The target is a type I restriction enzyme R protein N-terminal domain-containing protein from Bacteroidota.

Target sequence: MKSLNLPPFEYKVKKQNGQIWIFDMIRKRYVVLTPEEWVRQHFIHFLIESKGYPAQLIAVEKEIQVCGMKRRFDLVCYDRQANPYLIVECKAPSVALSQAVFDQAFQYNLSIAARFIAITNGCLHFCGEISGNGKFQMLAEIPNFCG

Starting binder: QSPAFRRFIAFLREILPPEQYERSLRALEARGIRTRNRAFVYLFNHAGLSPEIRERLFRQMQREAERRAELYGGRLPPPDDDQ

Computed backbone of the complex, before any changes:
Amino acid sequence: MKSLNLPPFEYKVKKQNGQIWIFDMIRKRYVVLTPEEWVRQHFIHFLIESKGYPAQLIAVEKEIQVCGMKRRFDLVCYDRQANPYLIVECKAPSVALSQAVFDQAFQYNLSIAARFIAITNGCLHFCGEISGNGKFQMLAEIPNFCG
Amino acid sequence: QSPAFRRFIAFLREILPPEQYERSLRALEARGIRTRNRAFVYLFNHAGLSPEIRERLFRQMQREAERRAELYGGRLPPPDDDQ
């Protein structure tokens, strides 16, 4: 797997049916290890271990109904009042991050109203804050959990 | 000034109209901004950039991330080396 610009963490892997599986501590099960999943698992541990996000407030690949259609979000972090706090879109390291990728995450957030939006490919991370009046501001880093 | 910051400034000179480049450079200097990441954040938030220029900034940030990964040969990069 490609080295990422994220802290290493202790991971559990197994080989099954010709595939490598990685343990997801949030979903409490093994999932197929893909380049995107490698990024997602690193980012989960980064949020918990480096940014103080409570693991119990993180949802992985959560399906939410938006205007009668189901949307699946890579990571949703909640504040302690159960409101959406941070949404993260994870891409494989080979996928360049673009304005279009960020705009898609912003569009999804209109229905959830999380305070922060992030996109990552494991090597580059962008994060922005959305104020109550809908104004967007790019941030220099992923925010510490203050929920 | 870090090499990453100098490369970012050179990139801005390439993509921005001369007057916008000069205004941007003055704004960064006035605010003591000396790192690539903070320069990107300031310009993204305050410079009124066109969608095309914003996309080019995203691509430049991606290029710099790839450069950092190559310098460490696939190893985990040290924290806070973006100066």
């Amino acid at each position: 797997m490609k080295s990422l610009n994220l802290p290493p963490f202790e991971y559990k892997v197994k080989k099954q049916n010709g595939q490598i599986w990685i343990f997801d501590m949030i979903r409490k099960r093994y999932v197929v290890l893909t380049p995107e999943e490698w990024v997602r698992q690193h980012f989960i541990h980064f949020l918990i271990e480096s940014k103080g996000y409570p693991a119990q407030l993180i949802a992985v690949e959560k399906e939410i109904q938006v205007c009668g259609m189901k949307r699946r979000f890579d990571l949703v972090c909640y504040d302690r009042q159960a409101n959406p706090y941070l949404i993260v879109e994870c891409k494989a390291p080979s996928v360049a991050l673009s304005q279009a990728v960020f705009d898609q995450a912003f569009q999804y957030n209109l229905s959830i109203a999380a305070r922060f939006i992030a996109i990552t490919n494991g090597c580059l991370h962008f994060c922005g804050e959305i104020s109550g009046n809908g104004k967007f501001q790019m941030l220099a880093e992923i925010p510490n959990f203050c929920g | 000034q870090s090499p990453a910051f100098r490369r970012f400034i050179a990139f801005l000179r390439e993509i921005l109209p001369p007057e916008q480049y000069e205004r941007s450079l003055r704004a960064l200097e006035a605010r003591g901004i000396r790192t690539r990441n903070r320069a990107f954040v300031y310009l993204f938030n305050h410079a009124g950039l066109s969608p095309e220029i914003r996309e080019r900034l995203f691509r430049q940030m991606q290029r710099e991330a790839e450069r950092r990964a190559e310098l460490y040969g696939g190893r985990l990069p040290p924290p806070d080396d973006d100066q």

All structures and binding effects described here are computed predictions, not measurements.

## Variant 1

Problem: What does A65I, in the binder's helix 4, do to the starting design?

Solution: The calculation strongly disfavors it. A65 rests against target L124. Isoleucine keeps that contact and adds target C123, while binder L76 gains target N5. These gains do not explain the result, though a bulky, branched side chain may fit poorly here.

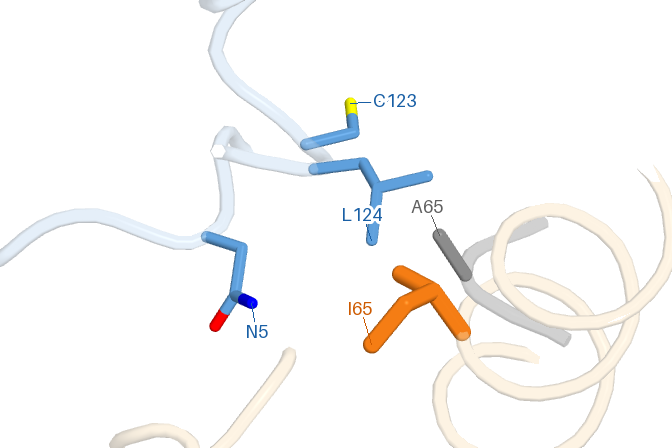
A65I near target N5, C123 and L124, with the old side chain gray, the new one orange and target residues blue. Here and below, any dashes link polar atoms that lie close in one sampled model; only those that persist from model to model count as bonds in the text.

## Variant 2

Problem: How does F40V+F58V, spanning helices 3 and 4, compare with the starting design?

Solution: It is a far poorer predicted binder, with no reliable placement on the target. Binder F40 normally covers target F126 and M138, and F58 meets target Q99 and F126. Valines probably leave this largely hydrophobic patch underfilled, but their separate effects are unknown.

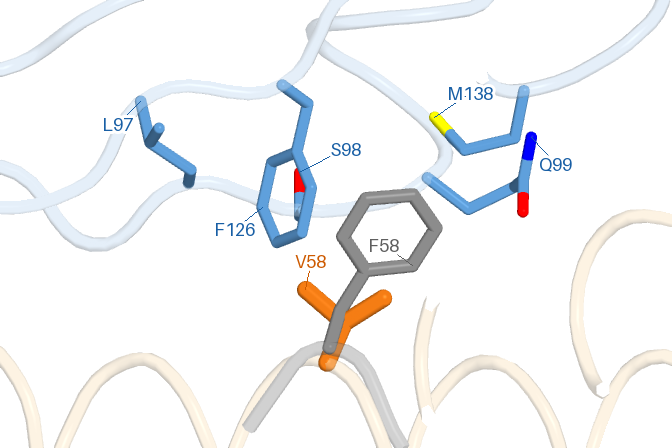
F58V overlaid on the earlier pose, near target L97, S98, Q99, F126 and M138.

## Variant 3

Problem: What happens when R38S+R68K replaces arginines in helices 3 and 4?

Solution: A much weaker binder is expected, and its pose is uncertain. Binder R38 only grazes target A140, as R68 does target N5, so the contacts offer little explanation. The starting design remains the incumbent, the best so far.

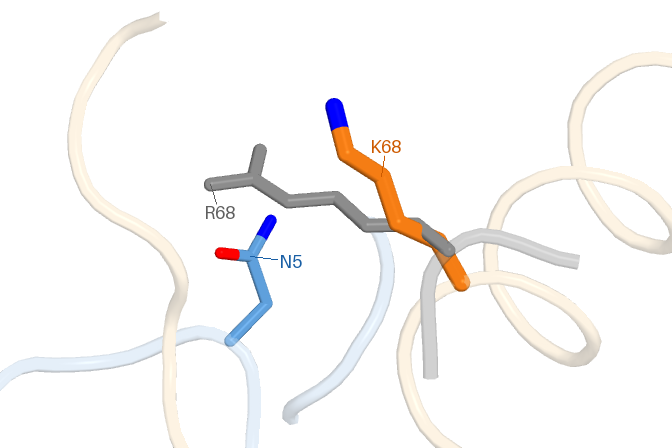
R68K overlaid on the earlier pose, beside target N5.

## Variant 4

Problem: How does the binder fare with F40W+F58T?

Solution: This pair is heavily disfavored by the calculation, which finds no dependable pose. Both phenylalanines around target F126 are replaced. Tryptophan may be too large and threonine too small and polar, although either alone could be responsible.

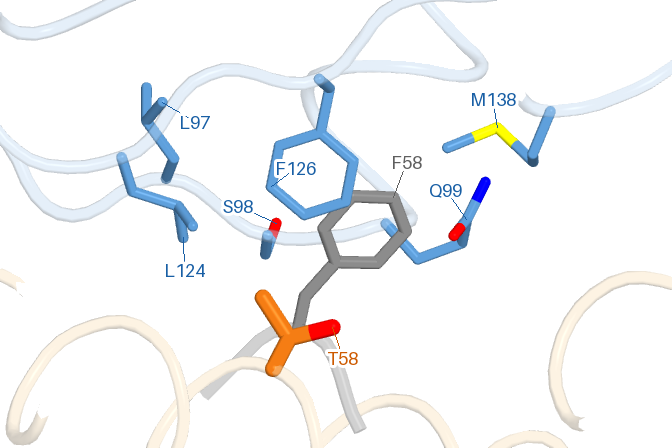
F58T with target L97, S98, Q99, L124, F126 and M138.

## Variant 5

Problem: What follows from T35S+F44I, in a loop and helix 3?

Solution: The variant is a better predicted binder and becomes the incumbent. Neither residue at 35 touches the target consistently. F44 lies against target F136 and M138, whereas isoleucine keeps only M138.

Elsewhere, binder Q62 gains a hydrogen bond to the target L97 backbone and R68 gains one to target N5, while E55 loses its bond to the target Q99 backbone. The binder may be settling differently, but neither mutation can be credited alone.

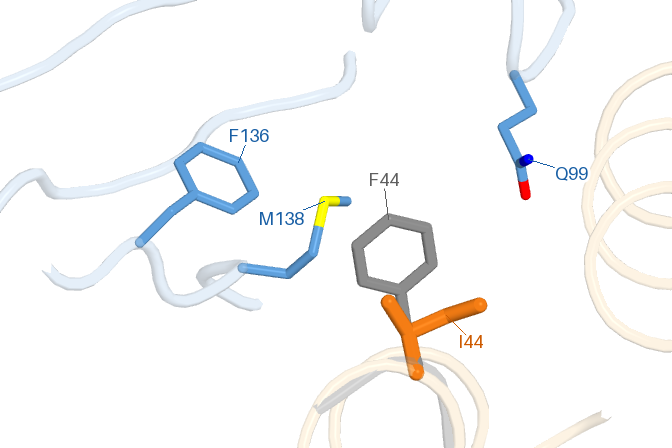
F44I with target Q99, F136 and M138.

## Variant 6

Problem: What is the effect of adding E55P in helix 4?

Solution: The calculation favors it, so it is carried forward. The incumbent's E55 hardly reaches target Q99, while proline sits against it. Proline often disturbs helices, but here its compact ring may supply packing that the flexible, charged glutamate does not.

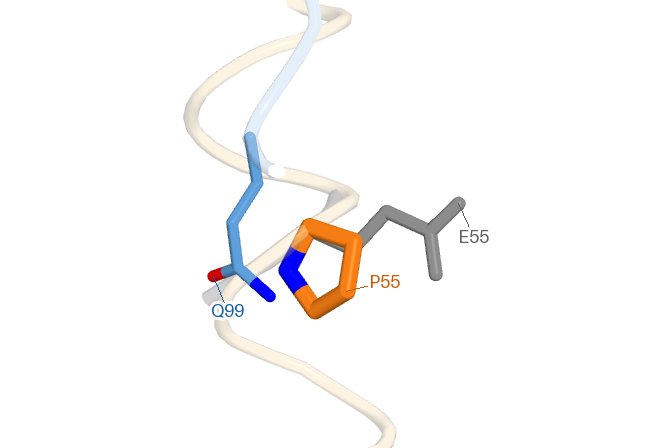
E55P beside target Q99.

## Variant 7

Problem: Where does V41A+L76T, in helix 3 and the loop after helix 4, leave the design?

Solution: It is expected to be a stronger binder, and both mutations are kept. A41 touches target M138, L139 and A140, just as valine does. L76 only brushes target S3, whereas T76 hydrogen-bonds to it through the binder backbone.

Binder N37 also gains packing and a hydrogen bond to the backbone at target A140, and P77 meets target L4. Smaller side chains may allow a closer approach, though their individual shares are unresolved.

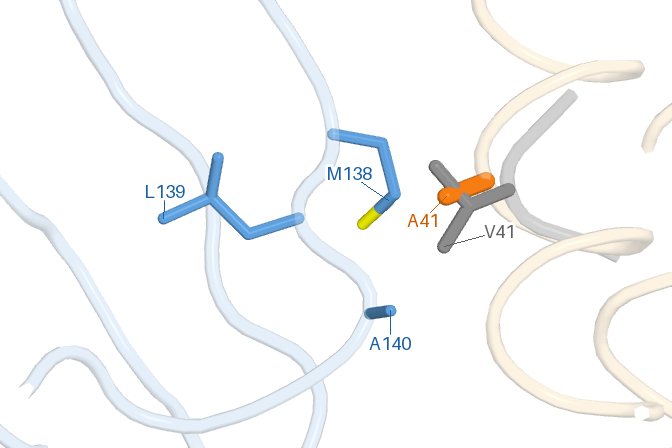
V41A with target M138, L139 and A140.

## Variant 8

Problem: How does helix 3 respond to A41L+I44D?

Solution: The result is a much poorer predicted binder without a trustworthy pose. Binder A41 and I44 both touch target M138. Leucine may crowd a spot suited to smaller residues, and aspartate would put a charge against a nonpolar side chain. Either could account for the decline.

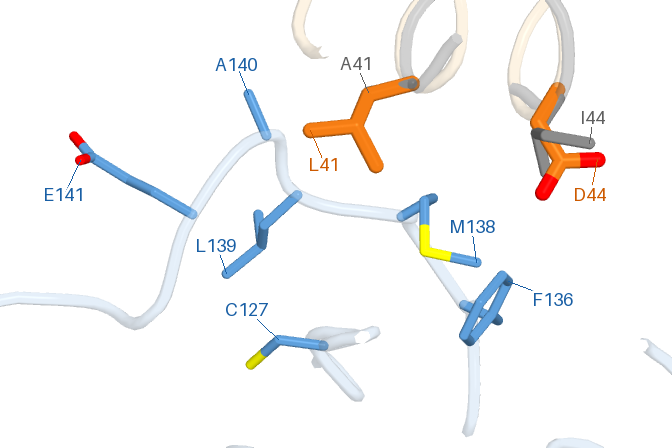
A41L+I44D overlaid on the earlier pose, near target C127, F136, M138, L139, A140 and E141.

## Variant 9

Problem: What does the loop mutation P77Q change?

Solution: Predicted binding is about the same, and the incumbent stays. P77 leans on target L4, while glutamine finds no lasting partner. Hydrogen bonds from binder N37 to the target A140 backbone and from the R75 backbone to target S3 also disappear, suggesting that these contacts are dispensable.

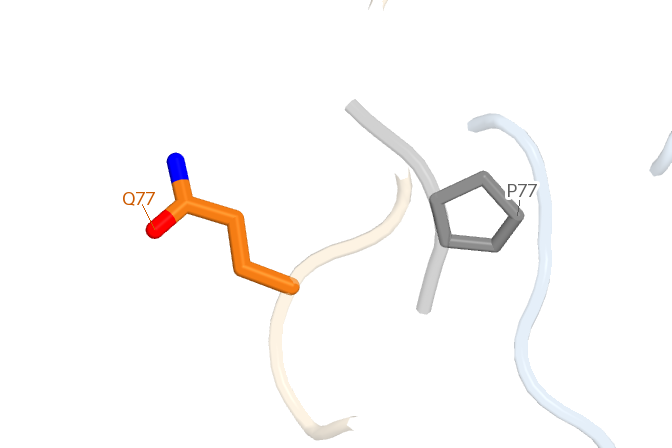
P77Q with the old binder overlaid on the new pose and no target residue close enough to draw.

## Variant 10

Problem: What comes of Q62W+P77H, in helix 4 and the following loop?

Solution: The calculation disfavors it by a wide margin and cannot place it reliably. Binder Q62 packs against target A96 and L124 and hydrogen-bonds to target N121 and the L97 backbone. Tryptophan is unlikely to reproduce that arrangement. Since P77Q is tolerated, Q62W is the likelier cause, although histidine is not tested alone.

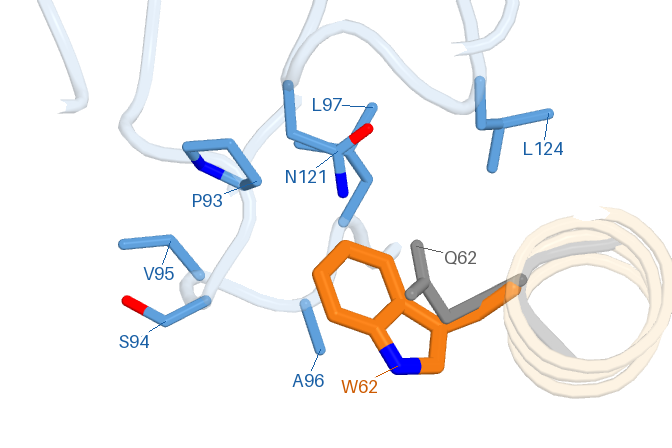
Q62W overlaid on the earlier pose, near target P93, S94, V95, A96, L97, N121 and L124.

## Variant 11

Problem: How does Q62R+P77V fare at the same positions?

Solution: It is expected to bind far more weakly, again with no settled pose. Glutamine's amide both donates and accepts hydrogen bonds, whereas the longer, charged arginine side chain only donates. That could spoil the fit at target L97 and N121, though replacing the proline beside target L4 may contribute.

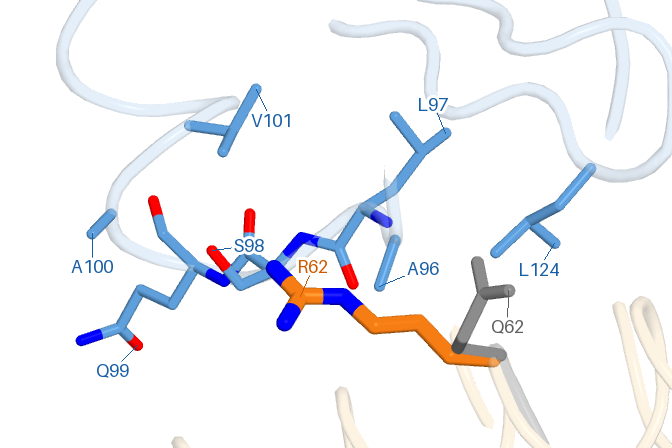
Q62R overlaid on the earlier pose, near target A96, L97, S98, Q99, A100, V101 and L124.

## Variant 12

Problem: What does A65I+P77N do to the current incumbent?

Solution: It makes a far poorer predicted binder whose placement is unclear. Binder A65 now rests on target C123, and P77 on target L4. Isoleucine's earlier effect on its own points to crowding at 65, without clearing P77N.

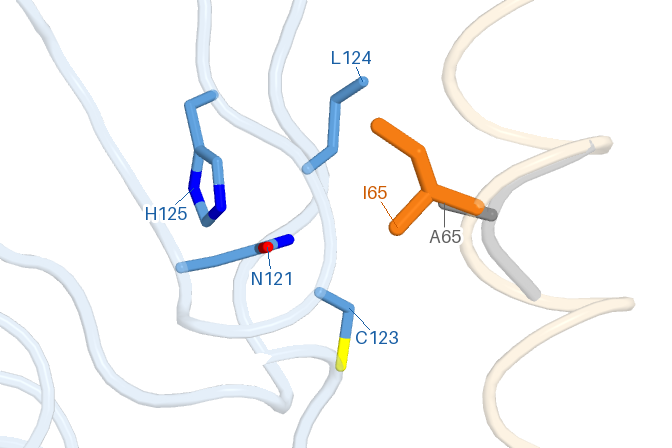
A65I overlaid on the earlier pose, near target N121, C123, L124 and H125.

## Variant 13

Problem: What about N37F+R75I, in helix 3 and the loop after helix 4?

Solution: The pair is sharply disfavored by the calculation and yields no convincing pose. Phenylalanine cannot make N37's side-chain hydrogen bond to the target A140 backbone, and isoleucine might distort the loop where the R75 backbone binds target S3. Both bonds vanish harmlessly with P77Q, so added bulk or hydrophobicity may matter more.

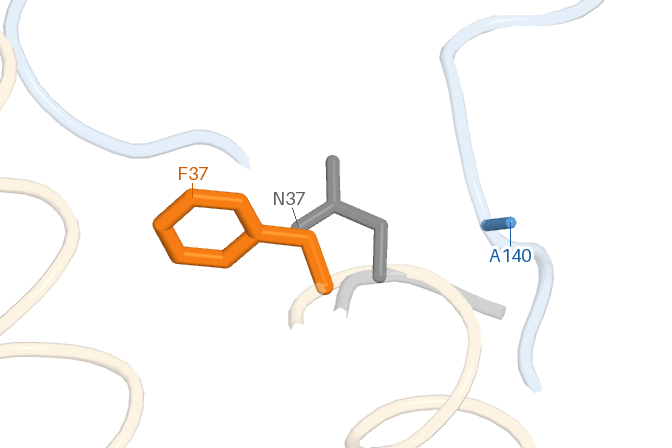
N37F overlaid on the earlier pose, beside target A140.

## Variant 14

Problem: How does P55H+A65F in helix 4 compare with the incumbent?

Solution: A much weaker binder is predicted. Histidine loses proline's steady contact with target Q99. F65 keeps target C123 and also reaches target N5, yet as with isoleucine, extra contact accompanies a worse result. Position 65 probably has little room, though P55H may share the blame.

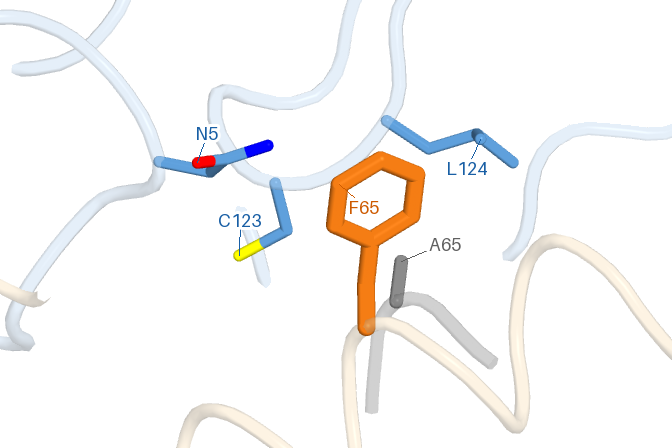
A65F with target N5, C123 and L124.

## Variant 15

Problem: What does F40I do by itself in helix 3?

Solution: It gives a poorer predicted binder. Isoleucine retains target M138 but loses target F126. Binder F58 also leaves target M138, P77 leaves target L4, and N37 loses its bond to the target A140 backbone. Together with the valine and tryptophan variants, this suggests that phenylalanine's particular shape suits the site.

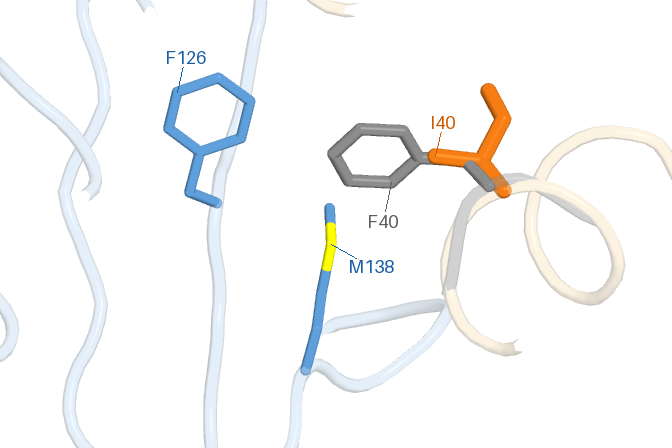
F40I with target F126 and M138.

## Variant 16

Problem: What is the outcome of R54K+R68M in helix 4?

Solution: The calculation disfavors it. K54 still lies against target Q99 but lacks arginine's hydrogen bond. M68 loses the bond to target N5 and makes no stable contact, and binder N37's bond to the target A140 backbone goes too. Arginine's reach and hydrogen-bond donors may help at either position or both.

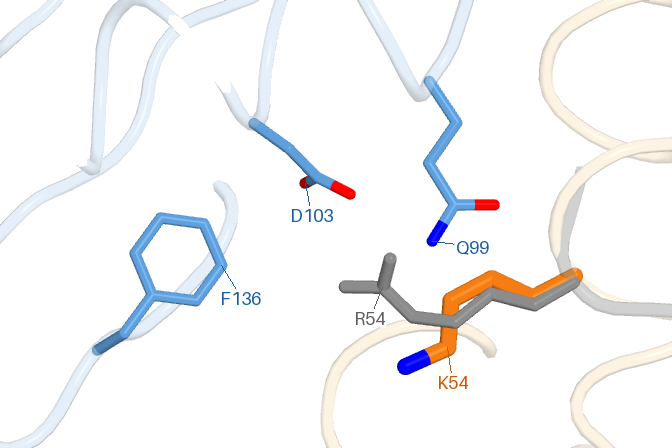
R54K with target Q99, D103 and F136.

## What the target wants

The best design overall is variant 7, which carries T35S+V41A+F44I+E55P+L76T. It is a far better predicted binder than the starting design, and its modelled interface is confident.

Final binder: QSPAFRRFIAFLREILPPEQYERSLRALEARGIRSRNRAFAYLINHAGLSPEIRPRLFRQMQREAERRAELYGGRTPPPDDDQ

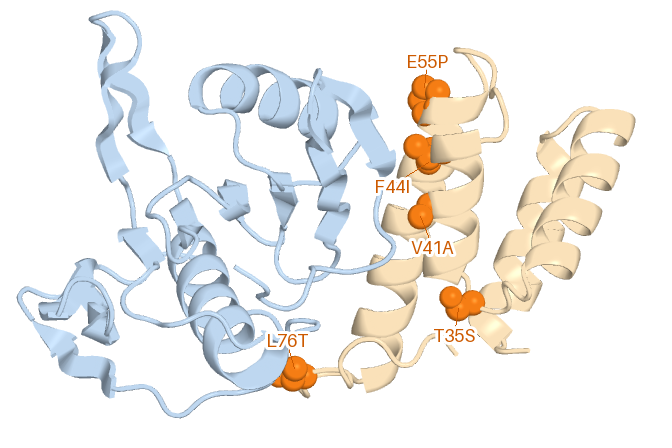
The final complex, with the target pale blue, the binder pale orange and side chains that differ from the start as orange spheres.

The predictions favor a hydrophobic center on target F126 and M138, covered by binder F40 and F58, with M61 on target L124 and F126 and I44 on target M138. Binder A41 sits against target M138, L139 and A140, and N45 hydrogen-bonds to the target M138 backbone. M61 and N45 are never varied.

Around this center, the calculation favors proline at 55 against target Q99, a small residue at 65 by target C123, and glutamine at 62 to bond with target L97 and N121. It also favors keeping binder N37, R54 and R68 as polar partners for target A140, Q99 and N5, although that evidence comes from paired mutations. Binder T76 holds target S3 through its backbone, while position 77 tolerates glutamine.

The predictions argue most directly against replacing F40 or enlarging A65. Paired mutations also caution against shrinking F58, replacing Q62, or combining bulk at 41 with charge at 44.